A phenylalanine stands at the head of a proline-rich loop near the C terminus of the target, a WYL domain-containing protein from Thalassospira sp.

The target sequence was: MDMLDFLEDAIDQMRVISITYAPGDRVIEPHALGRTRDGHYVLRAYQTSGATSSGKPEGWKLFRVDRIYDACGLDMKFEFPRPLYNPLDSAMRGGVIAHL

The binder, an 80-residue helical miniprotein, started as: NFLDKFNKGSPAFKLYAQKAEELLRAFAEGRKTKKEVAKEFIAFLEEQKKHADKDQAKAYQIIIEHLKEVYAELEAAKQN

A model of the two together, with the target as the first chain:
């Protein structure tokens, strides 16, 4: 299963996933997958724990899909969209592929 | 956080964030069931949609449709 198919399925199933994304591993709730205006695939997700370069390990993040080294599903689901979820994400002007 | 910066310009988004946090906390603490949260969140968003601009109303409608799917799945599971 390629990365885009995996991420789309995780969104459809509301599955909690782990990703390897510099500077380390992160546990996230994937909310939306899309493309930037410049054509890059991006994932909007709420991070619940793990590595961060911003110093805030919990909160909303935007991930470049091409910078995800690895991803796996966890035996956990999230039940509701996190506060401030915006399905019309302005980072995805190239089109939304999947959303909750 | 990009979403925090974007949403800080709208009182309506602040109300949405406050209501969402309230309901998610009630669910996590066992004070409300998933079905109760979905129903109450739908009702809140339907009311907010009436007063929202075009883009915000569209965003609320997408979230409402998701919550209606959650509610329908819970109703189906209860009947089994």

Nothing was measured in the lab, and every structure and outcome here was computed. Each mutant was made from, and compared with, the best design up to that point, called the parent sequence.

Mutant 1 carried L24V+D55F, in binder helices 1 and 3. The starting design could not be placed reliably on the target, so neither old residue had known partners. Versus the parent sequence, the mutant was predicted to bind worse and was dropped. Its placement was also uncertain, leaving no contacts to explain the decline.

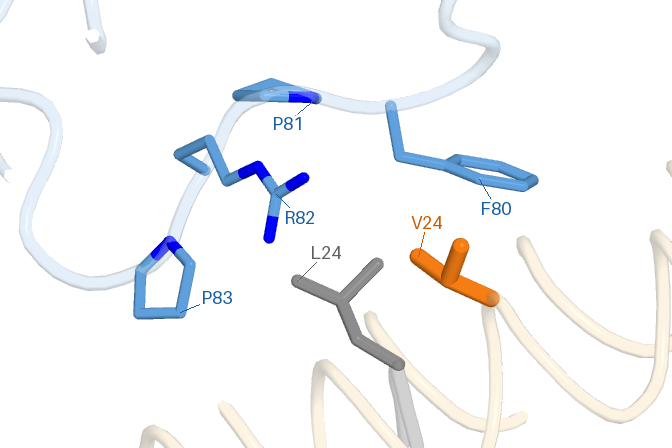
Binder mutation L24V near target F80, P81, R82 and P83, with the old side chain gray, the new one orange and target residues blue. Only one of the repeated predictions is pictured each time, with dashes for its possible hydrogen bonds; a bond that most other predictions lack is treated as absent in the text.

Mutant 2 combined F6Y+E21M, in a loop and helix 1 of the binder, again at positions without known partners. With these mutations, the complex was expected to be about as stable as before. No dependable binding mode emerged, and the parent sequence stayed.

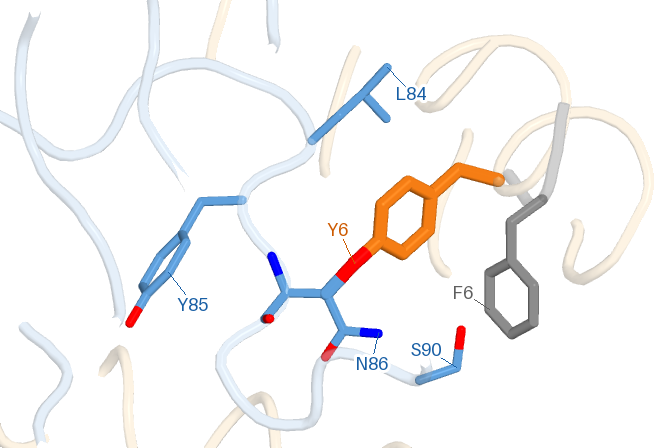
Binder mutation F6Y near target L84, Y85, N86 and S90.

Mutant 3, V37M+H66F, put larger nonpolar side chains into binder helices 2 and 3, where the original contacts were likewise unknown. The predicted effect was weaker binding. Without a trustworthy placement the cause remained open, and neither mutation was kept.

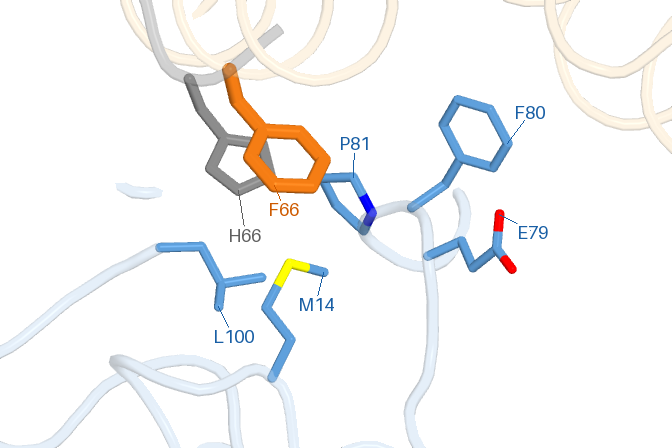
Binder mutation H66F near target M14, F80, P81 and L100.

Mutant 4, F6Y+A20S+L24Y, joined the loop mutation to two in helix 1, all at binder residues with no assigned contacts. For predicted binding, the combination was highly beneficial, and it became the parent sequence. The binder now had a well-defined position. Its Y24 lay against target F80, P81, R82 and P83 and hydrogen-bonded to R82, while its S20 touched target P83 and hydrogen-bonded to the backbone of L84. Binder Y6 made no lasting contact. This pointed to helix 1, although the mutant alone could not divide the credit.

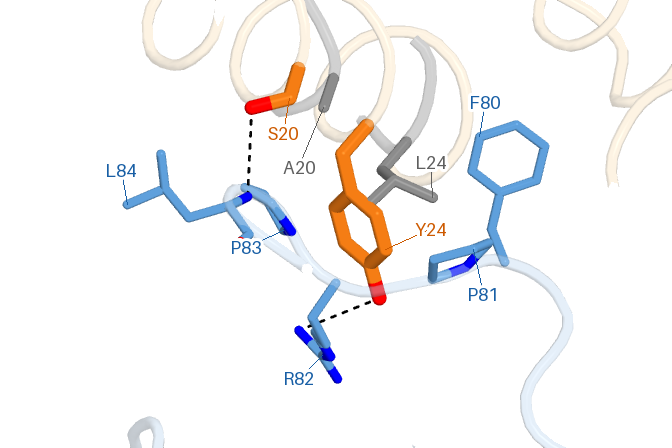
Binder mutations A20S+L24Y beside target F80 through L84.

Mutant 5 was the reversion Y24L, which removed the binder ring spanning target F80 to P83. With leucine, the modelled binder held the target far less firmly, so tyrosine stayed. Leucine still reached target F80, R82 and P83, but lost P81 and the hydrogen bond to R82. Binder S20 also lost its bond to the target backbone, while binder N1 picked up target S90. Tyrosine probably both covered the loop and held helix 1 where the serine could bond.

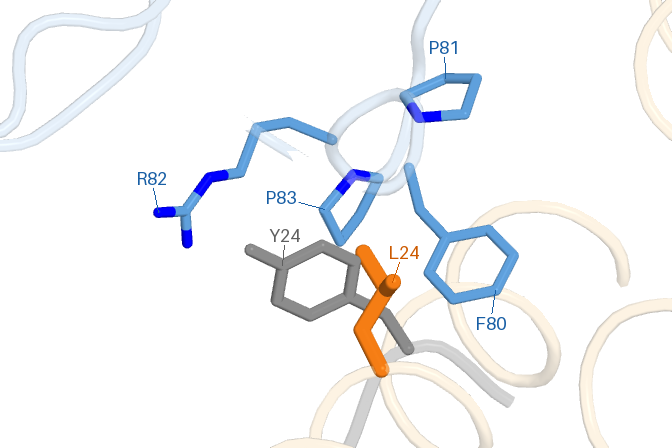
Binder mutation Y24L beside target F80, P81, R82 and P83.

Mutant 6, V70I, lengthened a residue in binder helix 3 that had no consistent contact with the target. Bearing this mutation, the binder was predicted to bind more strongly, and V70I entered the parent sequence. The isoleucine rested on target F80. One extra carbon apparently closed the gap to the aromatic ring while preserving valine's branched, nonpolar character.

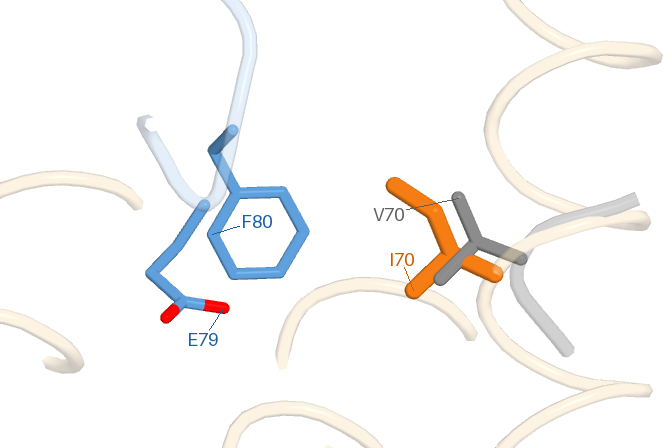
Binder mutation V70I beside target E79 and F80.

Mutant 7, K58W, replaced a lysine in binder helix 3 that leaned on target L88. Compared with the parent sequence, it was predicted to bind far worse and was discarded. The tryptophan touched target P87 as well as L88, but binder I62 lost its contact with L88. A rigid, bulky ring may have disturbed packing that the flexible lysine allowed, so a new contact is worth checking against what its neighbours give up.

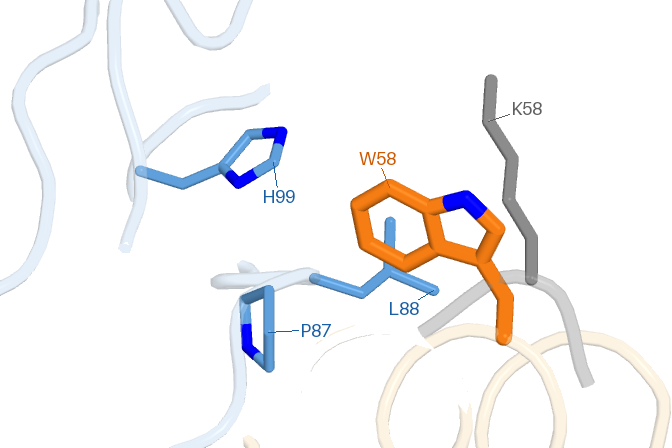
Binder mutation K58W near target P87, L88 and H99.

Mutant 8 repeated Y24L with binder I70 now present, again removing the tyrosine that covered target F80 to P83 and bonded to R82. The complex was expected to be much less stable, and the parent sequence was retained. Leucine met only target F80 and P83, and the bond from binder S20 to the target L84 backbone disappeared again. Better packing from helix 3 evidently could not substitute for the tyrosine.

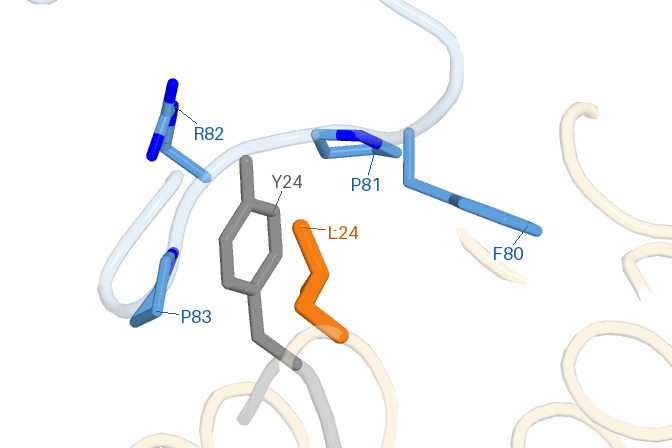
Binder mutation Y24L with target F80 through P83.

Mutant 9 carried G9K+K34A+K58E. In the binder, loop residue G9 had no steady partner, K34 in helix 2 touched target E79 and F80 and formed a salt bridge with E79, and K58 touched target L88. The computed effect was much weaker binding, and none of the mutations was kept. Binder A34 retained target F80 but lost E79, binder E58 still met target L88, and the new lysine found no partner. Losing the salt bridge was a plausible cost, but it could not be separated from the charge reversal or the loop change.

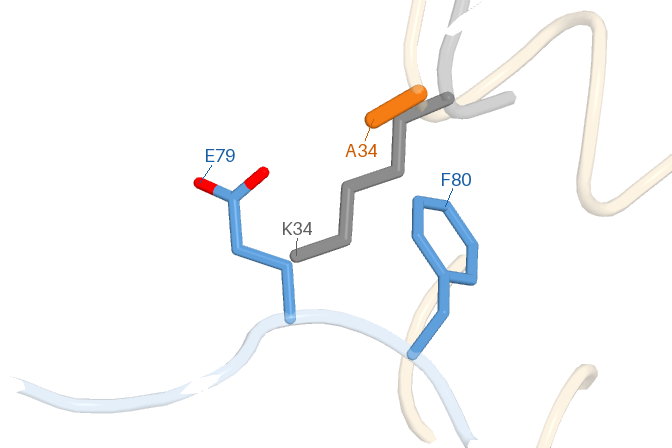
Binder mutation K34A beside target E79 and F80.

Mutant 10, I70E, placed a charge where the binder's isoleucine met target F80. For modelled binding this was very harmful, and isoleucine stayed. The glutamate made no stable contact, and binder K34 stopped packing against target E79 and F80, although binder F41 now reached F80. The order at this position, isoleucine above both valine and glutamate, suggested a need for a nonpolar side chain long enough to reach the ring.

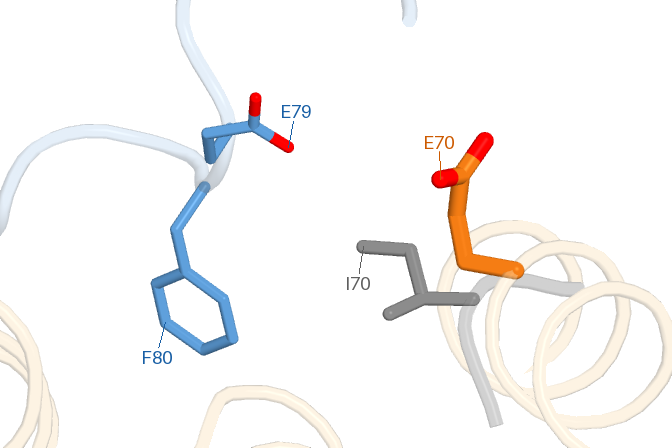
Binder mutation I70E beside target E79 and F80.

Mutant 11 was Y24L+A38M+K58E. Binder Y24 had covered target F80 to P83, A38 in helix 2 had only grazed target F80, and K58 had rested on target L88. With these mutations, the binder was predicted to hold the target far less firmly, and they were set aside. It could no longer be positioned with confidence. Y24L had been costly alone and might account for much of the drop, leaving the other mutations' shares unknown.

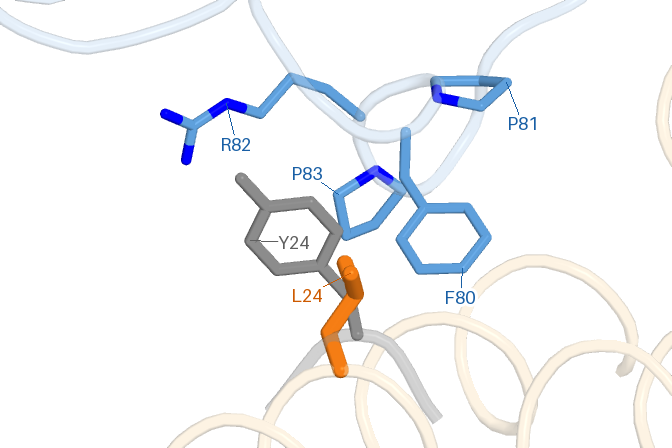
Binder mutation Y24L near target F80 through P83, with the mutant laid onto the parent's pose.

Mutant 12 carried F27Y+H66E. Binder F27 in helix 1 lay against target E79 and F80, and binder H66 in helix 3 sat among target M14, P81 and L100. Bearing both mutations, the binder was expected to bind much less strongly, so the parent sequence stood. The tyrosine kept the phenylalanine's partners, whereas the glutamate kept only target L100. A carboxylate probably suited this nonpolar patch less than a histidine ring, though the added hydroxyl at binder position 27 could also have contributed.

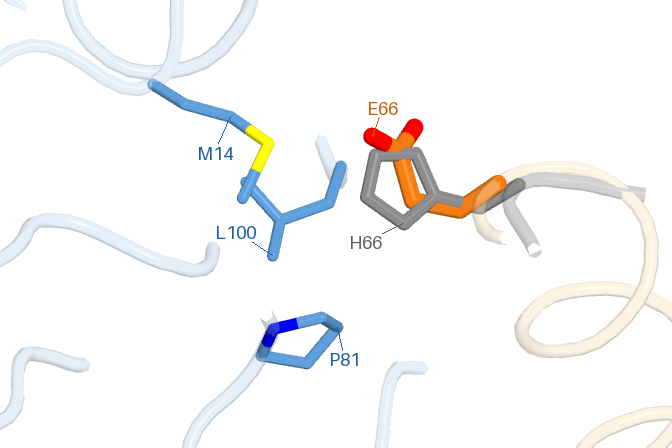
Binder mutation H66E near target M14, P81 and L100.

Mutant 13, S20A+Y24L, removed the binder side chains that hydrogen-bonded to the target's L84 backbone and R82. Versus the parent sequence, it was computed to bind far worse and was rejected. The alanine still touched target P83, and the leucine F80 and P83, but the bonds were gone. Binder E21 and I62 also lost target P83 and H99, respectively, while binder Y6 gained target L84. Nonpolar contact alone seemed insufficient along this stretch.

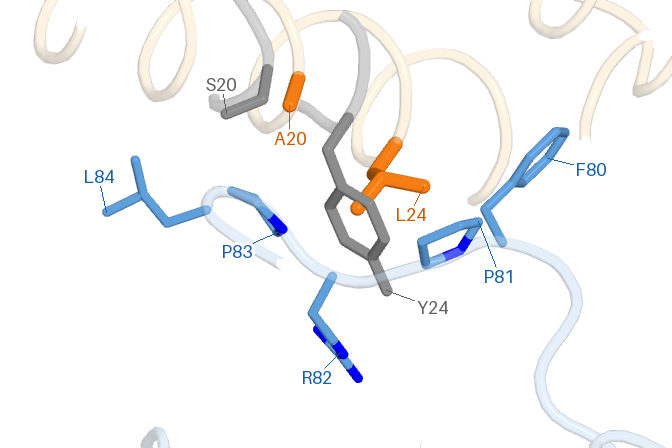
Binder mutations S20A+Y24L beside target F80 through L84.

Mutant 14 was I63L+Q79L. Binder I63 in helix 3 touched target Y85 and P87, while binder Q79, in the terminal loop, had no regular partner. The predicted effect was much stronger binding, and the mutant became the parent sequence. Binder L63 touched only target Y85, and binder L79 still had no steady contact. Meanwhile, target F80 gained binder F41 and lost binder K34. Leucine favors helices more than isoleucine does and may have let the bundle settle differently, but the contacts did not explain so large a gain, and neither mutation was tested alone.

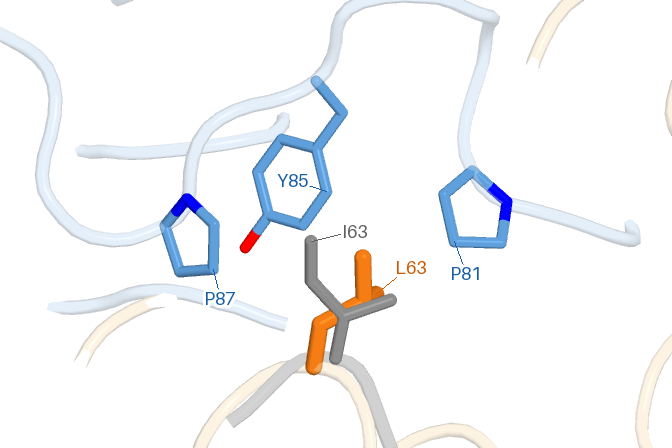
Binder mutation I63L near target P81, Y85 and P87.

Mutant 15, S20A+Y24L+K58E, altered the binder pair that gripped target F80 through L84, together with the lysine on target L88. The resulting complex was expected to be far less stable, and the mutations were dropped. No reliable arrangement was found for it. The earlier mutants made loss of the helix 1 hydrogen bonds a likely contributor.

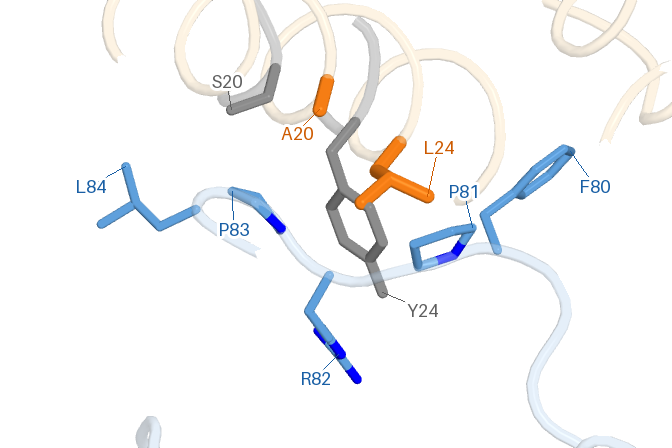
Binder mutations S20A+Y24L with target F80, P81, R82, P83 and L84.

Mutant 16 carried Y16L+A17M+L63E. In binder helix 1, Y16 lay on target L84 and Y85 and hydrogen-bonded to the Y85 backbone, and A17 touched target L84. Binder L63 also met target Y85. For predicted binding the set was severely harmful, and it was not carried forward. The binder's position became uncertain, so no single cause could be traced. Removing a hydrogen bond, crowding a small site and putting a charge into nonpolar packing were all candidates.

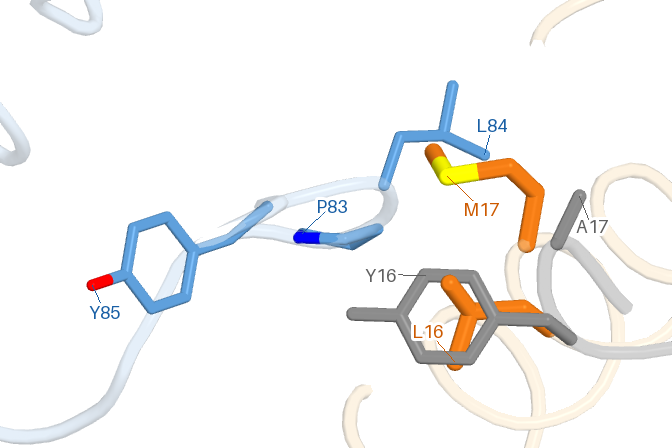
Binder mutations Y16L+A17M near target P83, L84 and Y85, with the mutant laid onto the parent's pose.

Mutant 17, Y24A, trimmed the binder tyrosine lying across target F80 to P83 to a methyl group. With alanine, the modelled binder held the target much less firmly, and tyrosine was retained. The alanine had no lasting contact. Binder S20 and K34 lost their bonds to the backbone of target L84 and E79, and binder F41 left target F80. Binder F2, K34 and A59 instead touched target N86, F80 and P87, respectively. Such widespread shifts suggested that the tyrosine helped align the whole interface.

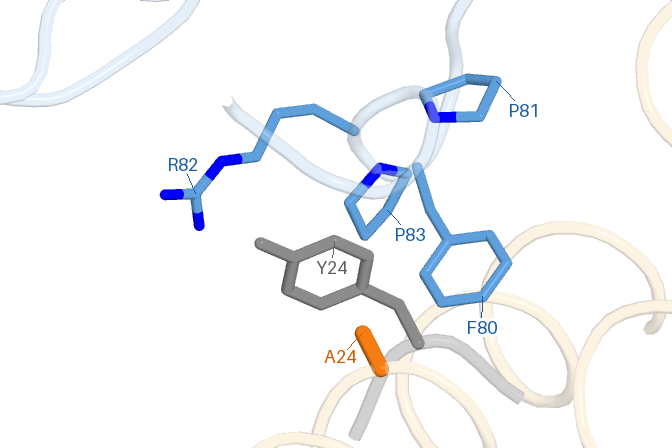
Binder mutation Y24A beside target F80 through P83.

Mutant 18 was V37H+A59F+I62E. Binder V37 in helix 2 touched target F80, while in helix 3, A59 touched target L88 and I62 met target P87, L88 and H99. Bearing these mutations, the binder was predicted to bind far less strongly, and the parent sequence stayed. The histidine kept target F80, the phenylalanine moved to target N86 and P87, and the glutamate lost target H99. Binder N1 gained hydrogen bonds to target N86 and the L88 backbone. In helix 1, however, F13 left target L84, S20 left target P83, and Y16 lost its backbone bond. Added bulk and charge on helix 3 may have shifted helix 1 from its seat.

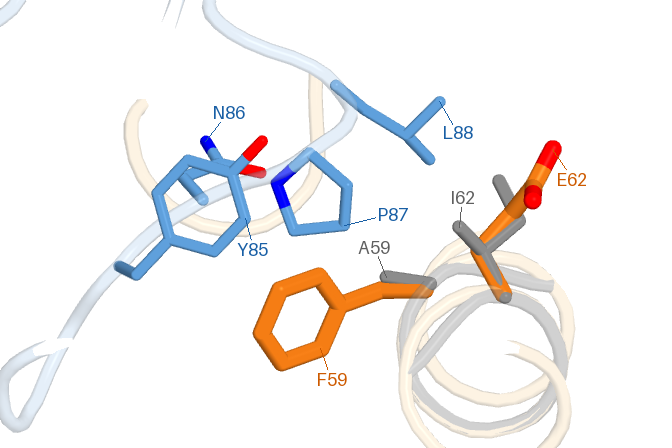
Binder mutations A59F+I62E near target Y85 through L88, with the parent laid onto the mutant's pose.

The best design overall was mutant 14, which differed from the start by F6Y+A20S+L24Y+I63L+V70I+Q79L and was predicted to bind far better, through a confidently modelled interface.

Its sequence was: NFLDKYNKGSPAFKLYAQKSEELYRAFAEGRKTKKEVAKEFIAFLEEQKKHADKDQAKAYQILIEHLKEIYAELEAAKLN

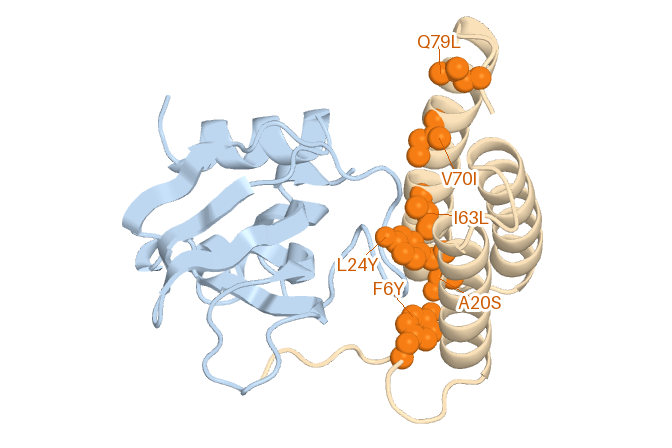
The final complex, with the target pale blue, the binder pale orange and side chains that differ from the start as orange spheres.

The predictions favored a binder that followed the target loop from E79 to L88, pairing nonpolar packing with well-placed hydrogen bonds. The clearest preference was tyrosine at binder position 24, covering target F80 to P83 and bonding to R82. Beside it, a small hydroxyl side chain at 20 and a tyrosine at 16 bonded to the target backbone. Target F80 was best surrounded by hydrophobic binder residues, namely F27, V37, F41, L67 and I70, with direct evidence for isoleucine at 70.

Support was less direct for the binder's lysine at 34 opposite target E79, histidine at 66 among target M14, P81 and L100, and aliphatic residues at 62 and 63, since these changed only in combinations. The predictions argued against smaller aliphatic residues at binder position 24, tryptophan at 58 and glutamate at 70. More tentatively, they disfavored acidic residues elsewhere on the contact face of helix 3, at 58, 62, 63 and 66, where the target offered mostly nonpolar surface.